# Substitutions in an antibody Fv modelled against the toxin HicA

The starting design was an antibody Fv that sat against a helix of the bacterial toxin HicA and reached onto the adjoining strands and loop. All structures and outcomes described here were computed, and none was tested in the laboratory.

Target sequence: MDYSPKRLMKVLEENGWELDRIKSSHHIFKHSETGRTVPIPVHGNRDLGKGLFYKILKQTGINREDL

Starting design: VH: QVQLVQSGAEVKKPGSSVKVSCKASGGSISYSAIGWVRQAPGQGLEWVGSVFVFLDTTNYARKFQGRVTITADKSSNIAYMELTSLRFEDTAVYYCAREGPEEDDPEPEDDEFELVVWGQGTTVTVSS VL: QSALTQPPSASGSPGQSVTISCTGTYNDDGKYEFWSWYQQHAGKVPKLMIFEVSKRPSGVPDRFSGSKSGNTASLTVSGLQAEDEADYYCSSLAYSDFTLVFGGGTKLTVL

A model of the two together, with the target as the first chain:
């Protein structure tokens, strides 16, 4: 599985999330219908930890099988 | 070094509630998940639930759903577990543990599921 | 009941190797993620020994190793020493309900 922030942010956009703002190293995405937000840390080419990645999928309702 | 120090032992009656605290020092909980694991006398480890402070989300084991609330206060660096409607079977040592890497101040992208730093445990005895 | 099954006991003599298994009840390999092993001496708090199937934290000797085949994880303790006598618990994320689970524990005796 590709744990890159770039991959995750692309999947978020495909699922109704839009980049709302960038705060320091965090890309804050907002769901267009619910208004909920999720922060994605971006530090160069660094992959997300698998724990954080999976927790974001759960919070956003994105199915692991759709990745 | 990050350390987790838990509140003291509790003796409770059936039907009451208990709230255990877990104070972190030597590092912030802001980018960590704090899990709670219990161990009844002579029994194995049992995950109760976790709070992931960075996402402000919780997740609970099914058997505790509806009876447990896990929270965290970033400003005080303390996590809490409250268990209600106590039964004799809830008698156990309750541990808090920080999920994620060994580092004292991990970044949010360092979060993982392994329980790296453990508190000393809090004995909760449910007795009539 | 635990969703992860471990043998209740295991034993070996000093210098030998012992392998402890941990099997999930779901047959799908993708149903269990983030396999870990914890050591607990009597009266002590648990200690992480293996994470992500086979990785060791700092300070854990390389005679502790982990592996996985399908939904079964294994902890191997080689070069057994008296201090290895403890309870050992596996743990994994059961992805379908997003819960962290522990095995029932294995009491390792060094003869």
């Amino acid at each position: 599985m590709d744990y890159s922030p770039k991959r995750l942010m692309k999947v978020l956009e495909e699922n109704g999330w839009e980049l709302d703002r960038i705060k320091s190293s965090h890309h804050i995405f907002k769901h267009s219908e619910t208004g909920r937000t999720v922060p994605i840390p971006v530090h160069g080419n660094r992959d997300l930890g698998k724990g954080l990645f999976y927790k974001i999928l759960k919070q956003t309702g994105i199915n692991r099988e759709d990745l | 070094q990050v350390q987790l120090v838990q509140s003291g032992a509790e003796v409770k009656k059936p039907g009451s509630s208990v709230k255990v605290s877990c104070k972190a020092s030597g590092g912030s909980i802001s980018y960590s998940a704090i899990g709670w694991v219990r161990q009844a006398p002579g029994q194995g480890l049992e995950w109760v639930g976790s709070v992931f402070v960075f996402l402000d989300t919780t997740n609970y084991a099914r058997k505790f759903q509806g009876r447990v609330t896990i929270t965290a206060d970033k400003s005080s660096n303390i996590a809490y577990m409250e268990l209600t409607s106590l039964r004799f079977e809830d008698t156990a040592v309750y541990y808090c543990a920080r999920e994620g890497p060994e580092e004292d101040d991990p970044e949010p992208e360092d979060d993982e599921f392994e329980l790296v730093v453990w508190g000393q445990g809090t004995t909760v005895t449910v007795s009539s | 009941q635990s969703a992860l099954t471990q043998p209740p006991s295991a034993s070996g003599s000093p210098g030998q190797s012992v392998t402890i298994s941990c099997t999930g009840t779901y047959n799908d390999d993708g149903k269990y993620e983030f396999w870990s092993w914890y050591q607990q001496h009597a009266g002590k708090v648990p200690k992480l020994m293996i994470f992500e199937v086979s990785k060791r934290p700092s300070g854990v000797p390389d005679r502790f190793s982990g592996s996985k085949s399908g939904n079964t994880a294994s902890l191997t303790v080689s070069g057994l020493q008296a201090e290895d006598e403890a309870d050992y618990y596996c743990s994994s994320l059961a992805y379908s309900d997003f819960t962290l689970v522990f095995g029932g524990g294995t009491k390792l005796t060094v003869l």

Heavy- and light-chain residues carry the prefixes H: and L:, and residues without a prefix belong to the target. Numbering runs sequentially along each chain and follows no antibody scheme.

In CDR-H2, H:F52, H:F54 and H:L55 covered a largely nonpolar patch around P39, P41 and L52. The acidic CDR-H3 followed the target loop into the start of the helix, forming salt bridges to R46 and K55. H:F113, L:F34, L:Y95 and L:F98 surrounded Y54, while L:E33 and L:E52 paired with R64 and K50. Each variant was made from the current lead, the best design up to that point, and compared with it.

## 1. H:F52H

H:F52H, in CDR-H2, was predicted to be advantageous. The phenylalanine had rested on L52 and K55, whereas the histidine touched only K55. H:D111 gained contact with L52, including a hydrogen bond to its backbone, although H:E109 lost its salt bridge to R46 and L:K55 came near the like-charged K50. A smaller, more polar ring may have let CDR-H3 settle against the start of the helix. This variant became the current lead.

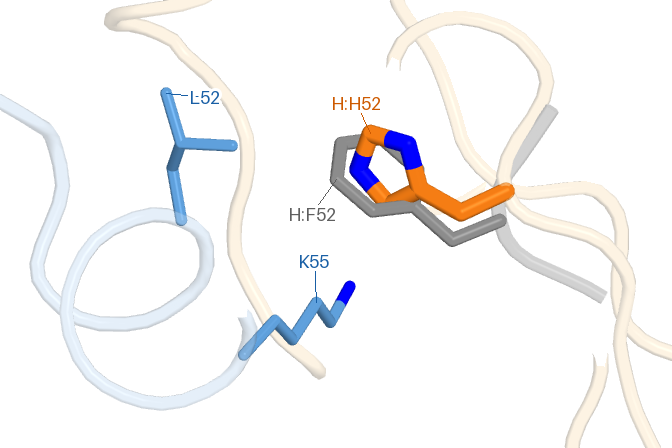
H:F52H beside L52 and K55, with the old side chain in gray, the new one in orange and target residues in blue. Dashes in these pictures mark polar contacts in a single prediction; a bond that most other predictions lack is treated as absent in the text.

## 2. H:F113Q and L:F98Q

Combining H:F113Q in CDR-H3 with L:F98Q in CDR-L3 was predicted to be severely damaging. H:F113 had lain against G51, Y54 and K55, and L:F98 against K55 and K58. With two glutamines, the Fv could not be placed reliably. Loss of aromatic cover over the helix was a plausible cause, but the two substitutions could not be judged separately.

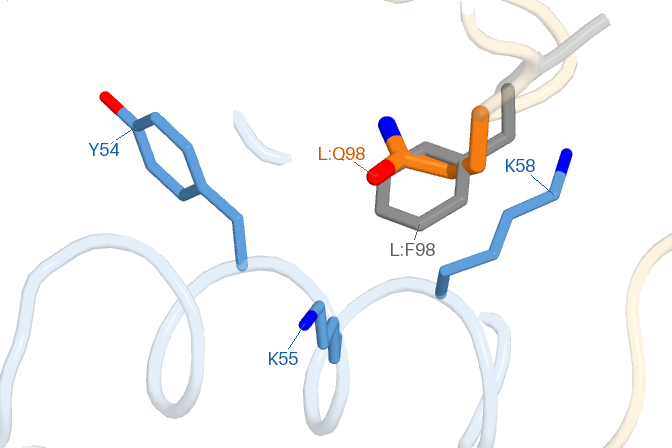
L:F98Q near Y54, K55 and K58, with the variant laid onto the earlier design's pose.

## 3. H:D105E and H:E107G

The CDR-H3 pair H:D105E and H:E107G ranked better. Position 105 made no consistent target contact with either side chain, and the glycine gave up only glancing contacts with H43 and R46. Elsewhere, H:Y31 of CDR-H1 gained a hydrogen bond to H26 and settled against P41 and H43. Meanwhile H:F54 left L52, and H:E109 lost its contact with P41 and hydrogen bond to H43. The benefit therefore seemed indirect, perhaps arising from a more flexible loop. Neither substitution could be credited alone, and both were carried forward.

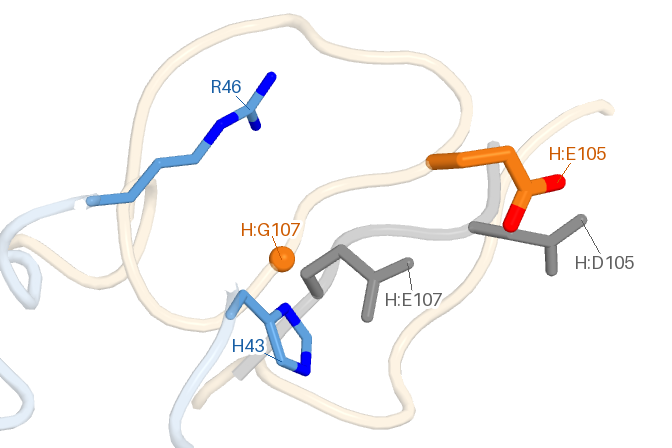
H:E107G and H:D105E, shown with H43 and R46.

## 4. H:E109Y

H:E109Y, also in CDR-H3, ranked far worse. In the current lead, the glutamate again formed a salt bridge with R46. The tyrosine hydrogen-bonded to H43 and spread across R46, D47 and L48, but H:Y31 and H:P108 lost contact with H43, and H:D111 with G51. Its wider footprint apparently did not compensate for removing the charge pair and displacing its neighbours.

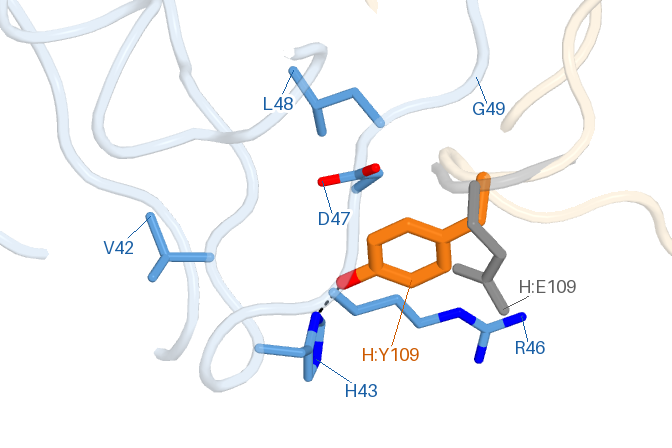
H:E109Y beside V42, H43, R46, D47, L48 and G49.

## 5. L:S96N

L:S96N, in CDR-L3, was predicted to be tolerated, ranking about level with the current lead. The serine had only brushed K58, and the asparagine made no lasting contact. Exchanging small polar residues at the rim of the interface evidently mattered little, and the serine was retained.

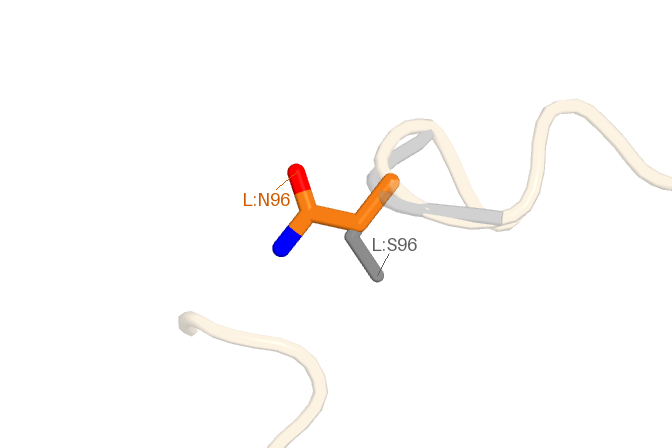
L:S96N, with no target residue close enough to be drawn.

## 6. H:E109A

H:E109A was expected to hurt. The alanine could not pair with R46 and only grazed D47 and G49. H:Y31 lost its hydrogen bond to H26 and its contacts with P41 and H43, although it now leaned on H26, and H:P108 and H:E112 gained contacts with R46 and L52. Since both a small and a large uncharged residue ranked below glutamate, the negative charge probably mattered here.

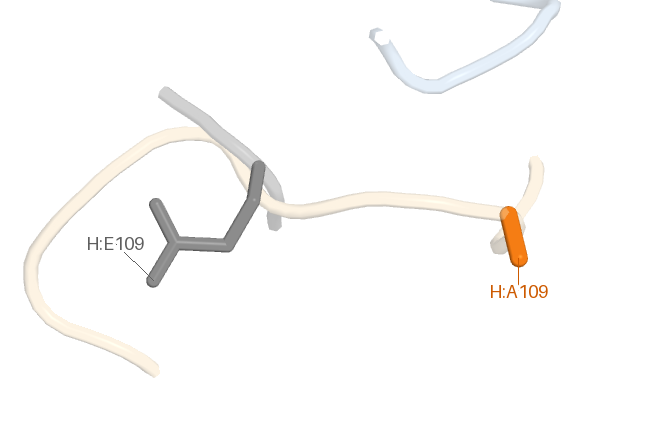
H:E109A, with the old binder laid onto the new pose and no target residue near enough to be drawn.

## 7. H:Y31N and H:A33D

Together, H:Y31N and H:A33D in CDR-H1 were predicted to be very harmful. The asparagine kept none of the tyrosine's contacts with H26, P41 and H43. The aspartate formed a salt bridge with K55, which the alanine had scarcely reached, and H:N59 gained a hydrogen bond to K58. Because H:E99 and H:D111 already paired with K55, another acid may have offered little to offset the missing ring.

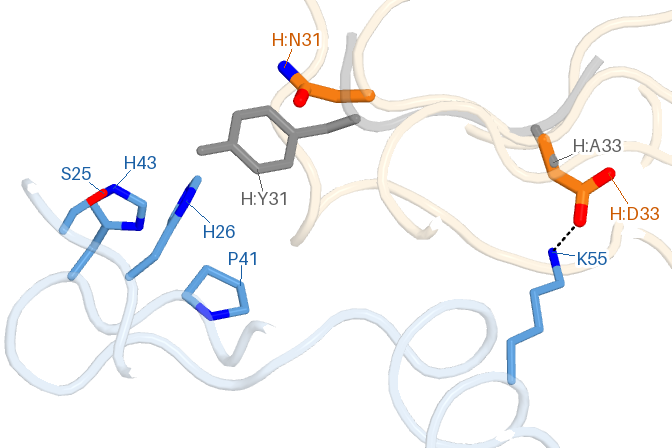
H:Y31N and H:A33D, shown with S25, H26, P41, H43 and K55.

## 8. L:Y95L

L:Y95L, in CDR-L3, ranked worse. The tyrosine had touched both Y54 and R64, while the leucine reached only R64, and L:F98 lost contact with K55. New hydrogen bonds from H:N59 to K58 and from H:E112 to the K50 backbone did not make up the difference. The longer aromatic side chain appeared better suited to spanning the two target residues.

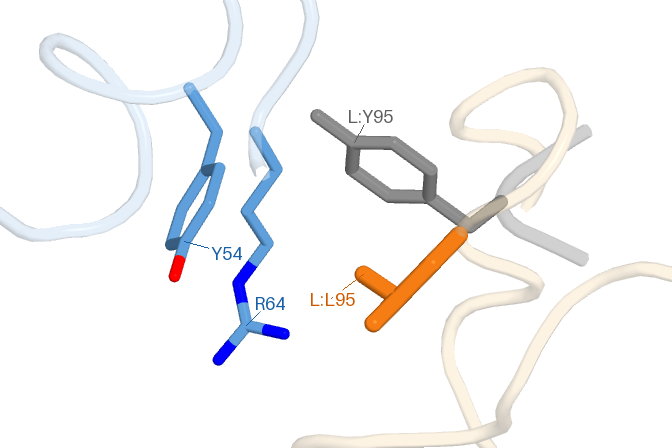
L:Y95L next to Y54 and R64.

## 9. H:L55F

H:L55F, in CDR-H2, was expected to hurt considerably. The leucine had fitted among P39, L52, K55 and I56, where strand and helix meet. The phenylalanine variant yielded no dependable binding arrangement. As both residues are hydrophobic, the likelier problem was shape, with a rigid ring too large for this recess.

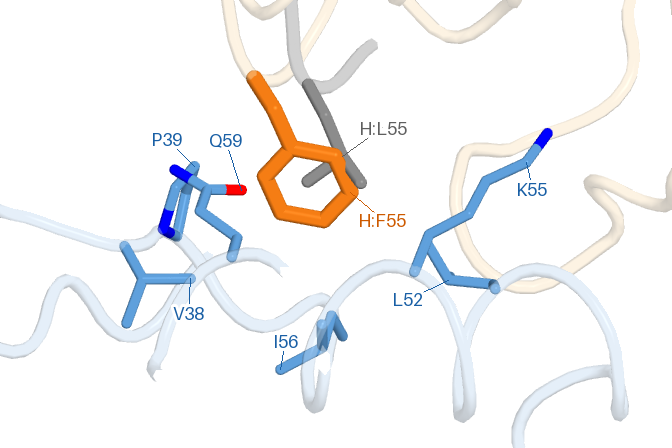
H:L55F among V38, P39, L52, K55, I56 and Q59.

## 10. H:Y31N

On its own, H:Y31N ranked far worse. The hydrogen bond to H26 and the contacts with P41 and H43 disappeared again, and H:P108 lost its hold on H43 and G49. Gains by H:F54 at L52, H:N59 at K58 and H:E109 at the G49 backbone were insufficient. Asparagine was probably too short to bridge this surface. This substitution alone could account for the outcome of variant 7, leaving the effect of H:A33D unresolved.

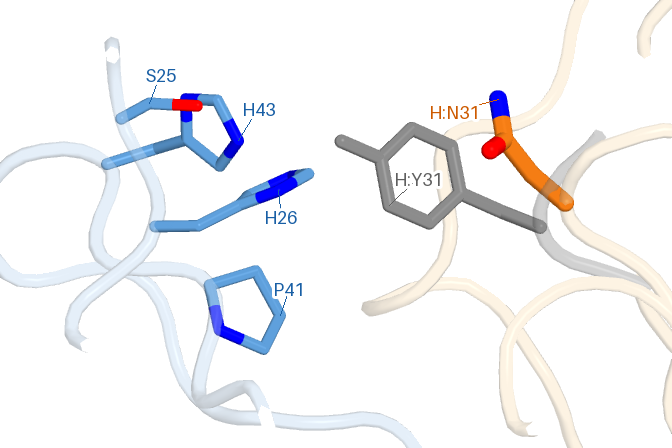
H:Y31N facing S25, H26, P41 and H43.

## 11. H:T57V

The CDR-H2 substitution H:T57V was predicted to be highly damaging. Threonine and valine both rested against Q59, and the only loss elsewhere was the close contact of L:E52 with K50. The contacts did not explain so large an effect. The two side chains are similar in shape, so the threonine hydroxyl may have mattered for solvation or loop conformation.

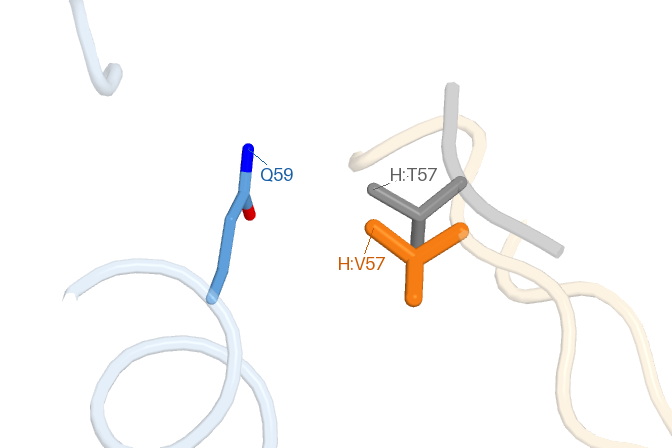
H:T57V alongside Q59.

## 12. H:H52R and L:E33T

Pairing H:H52R in CDR-H2 with L:E33T in CDR-L1 ranked far worse. The Fv adopted a different pose, in which the arginine lay against the like-charged R36 and hydrogen-bonded to the T37 backbone, away from the histidine's former partner K55. The threonine lost the salt bridge to R64 and only skimmed K58. Both substitutions made the binder less negative against a basic surface, and either could have caused the shift.

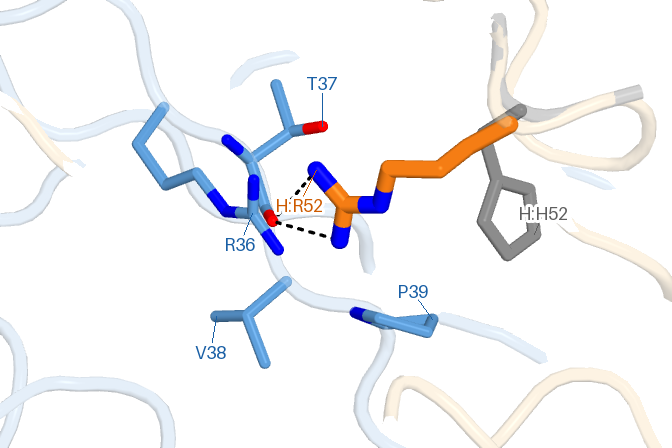
H:H52R near R36, T37, V38 and P39, with the old binder laid onto the new pose.

## 13. H:F54Q and H:D111E

H:F54Q in CDR-H2 together with H:D111E in CDR-H3 was predicted to be strongly harmful. H:F54 had covered H26, P39 and P41. H:D111 had made backbone hydrogen bonds with K50, G51 and L52, while its side chain bonded to the L52 backbone and paired with K55. No credible pose emerged for the variant. A polar group over the prolines and a longer acid at the helix start were both possible causes.

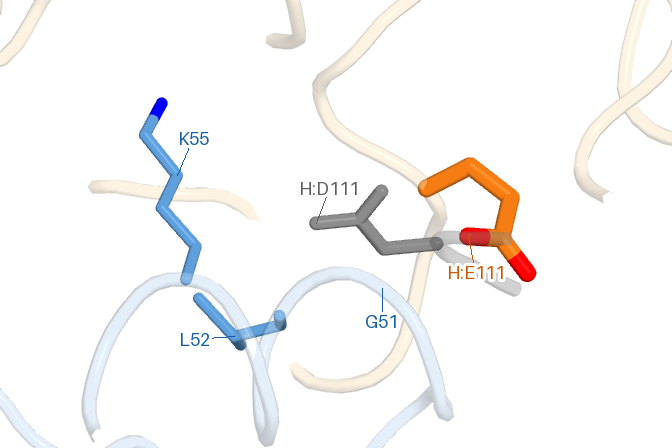
H:D111E beside G51, L52 and K55.

## 14. H:F54L

H:F54L was predicted to be helpful. The leucine kept the contacts with P39 and P41 and exchanged H26 for L52. H:Y31 now packed against H26, and the H:E112 backbone gained a hydrogen bond to K55. A compact aliphatic side chain seemed to fit the nonpolar patch while leaving room for the neighbouring tyrosine. This variant became the current lead.

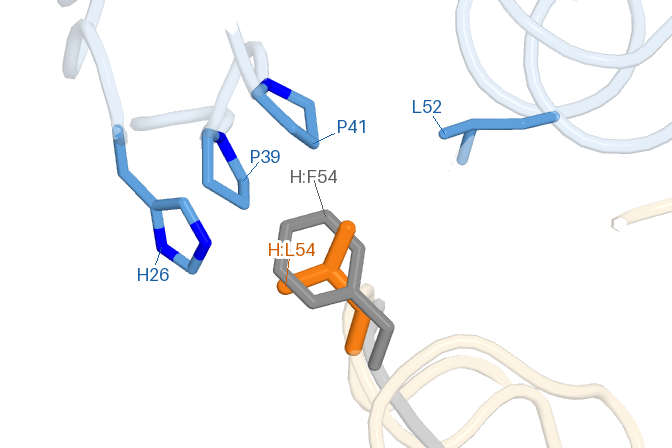
H:F54L shown with H26, P39, P41 and L52.

## 15. H:P108W and H:E112G

The CDR-H3 substitutions H:P108W and H:E112G were expected to hurt badly. The proline had lain on P41 and H43 and formed a backbone hydrogen bond with G49, whereas the tryptophan found no stable partner. The glycine preserved the backbone bond to K55. H:Y31 lost its H26 hydrogen bond and its contacts with P41 and H43, while H:L55 gained Q59 and L:F34 gained G51. The losses clustered around position 108, but added flexibility at 112 could also have contributed.

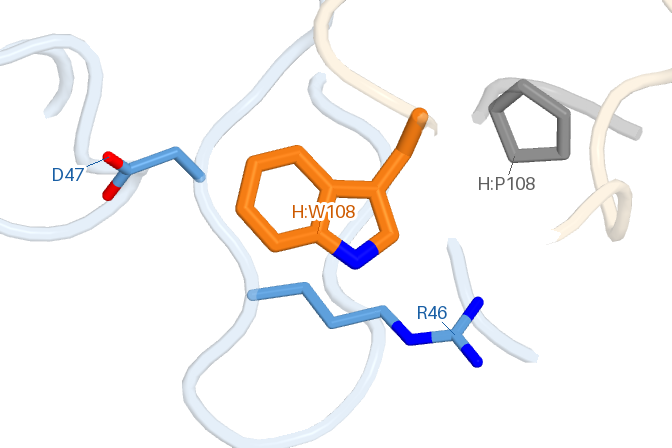
H:P108W with R46 and D47, the old binder being laid onto the new pose.

## 16. L:E33F

L:E33F, in CDR-L1, ranked far worse. The glutamate had formed a salt bridge with R64, and with phenylalanine the Fv had no well-defined position on the target. Together with variant 12, which also removed this acid, the result suggested that the charge pair helped to orient the light chain.

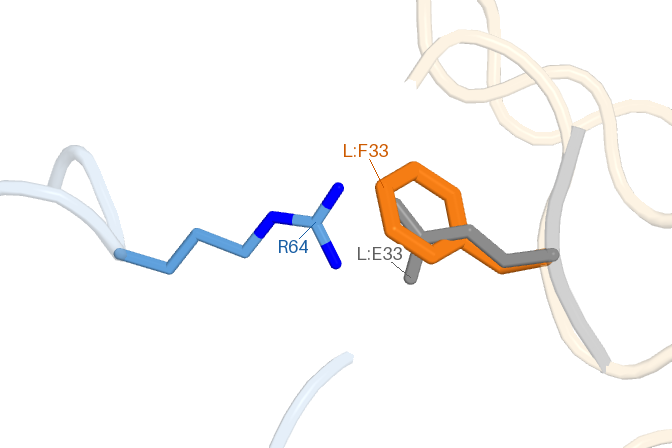
L:E33F near R64, with the variant laid onto the earlier design's pose.

## 17. H:D111E and L:F98L

H:D111E combined with L:F98L was predicted to be damaging. The glutamate kept the K55 salt bridge and its side-chain bond to the L52 backbone, and also lay against K55. However, the backbone-to-backbone bond with L52 was lost, as was the bond from H:E112 to K55. The leucine, like the phenylalanine, touched K55 and K58. An extra methylene may have nudged CDR-H3 off the helix, although a cost from the smaller leucine could not be excluded.

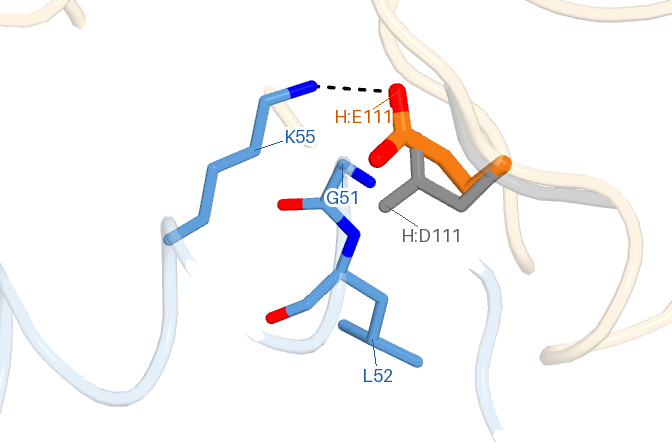
H:D111E against G51, L52 and K55.

## 18. H:E109Y and L:F98D

H:E109Y with L:F98D ranked far worse. The substitutions removed the acid paired with R46 and the ring lying on K55 and K58, and the complex could no longer be modelled with any certainty. H:E109Y had already been very harmful alone, so the aspartate's share was unknown, though placing an acid near the two lysines did not rescue the variant.

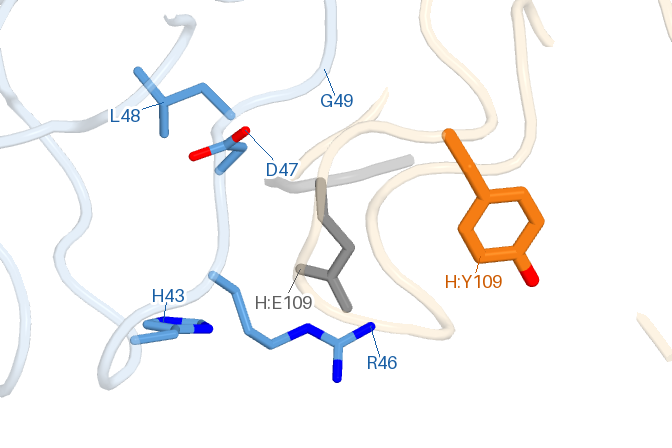
H:E109Y beside H43, R46, D47, L48 and G49, with the variant laid onto the earlier design's pose.

## The final design

Variant 14 was the best design overall, carrying H:F52H, H:D105E, H:E107G and H:F54L. It ranked far better than the starting design, although its interface was predicted with only moderate confidence.

Final design: VH: QVQLVQSGAEVKKPGSSVKVSCKASGGSISYSAIGWVRQAPGQGLEWVGSVHVLLDTTNYARKFQGRVTITADKSSNIAYMELTSLRFEDTAVYYCAREGPEEDEPGPEDDEFELVVWGQGTTVTVSS VL: QSALTQPPSASGSPGQSVTISCTGTYNDDGKYEFWSWYQQHAGKVPKLMIFEVSKRPSGVPDRFSGSKSGNTASLTVSGLQAEDEADYYCSSLAYSDFTLVFGGGTKLTVL

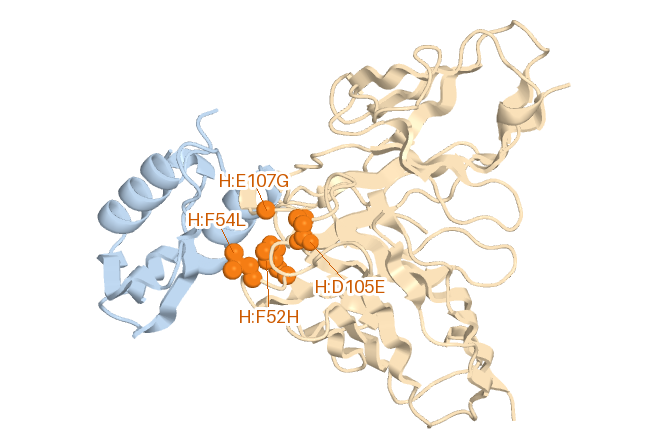
The whole final complex, with the target in pale blue, the binder in pale orange and side chains that differ from the start as orange spheres.

## What the predictions favored against HicA

The predictions favored closely fitting side chains over the patch formed by P39, P41, L52 and I56. Leucine ranked above phenylalanine at both H:54 and H:55, as did histidine at H:52 beside K55. Aromatic reach was preferred at the margins, where H:Y31 bridged H26, P41 and H43, and L:Y95 spanned Y54 and R64. H:F113 and L:F98 covered the helix, although neither was changed alone.

Acids suited the target's basic residues, with the clearest support for H:E109 at R46 and L:E33 at R64. H:E99 and H:D111 paired with K55, and L:E52 with K50. The best design also held CDR-H3 against G49, G51 and L52 through the backbone of H:P108 and H:D111, residues that were replaced only in double substitutions, each time with a worse result.

The predictions argued against removing the acids facing R46 and R64, shortening the two tyrosines, enlarging H:L55 or exchanging H:T57 for valine. They also gave no reason to pursue extra contacts or salt bridges at the expense of the existing fit.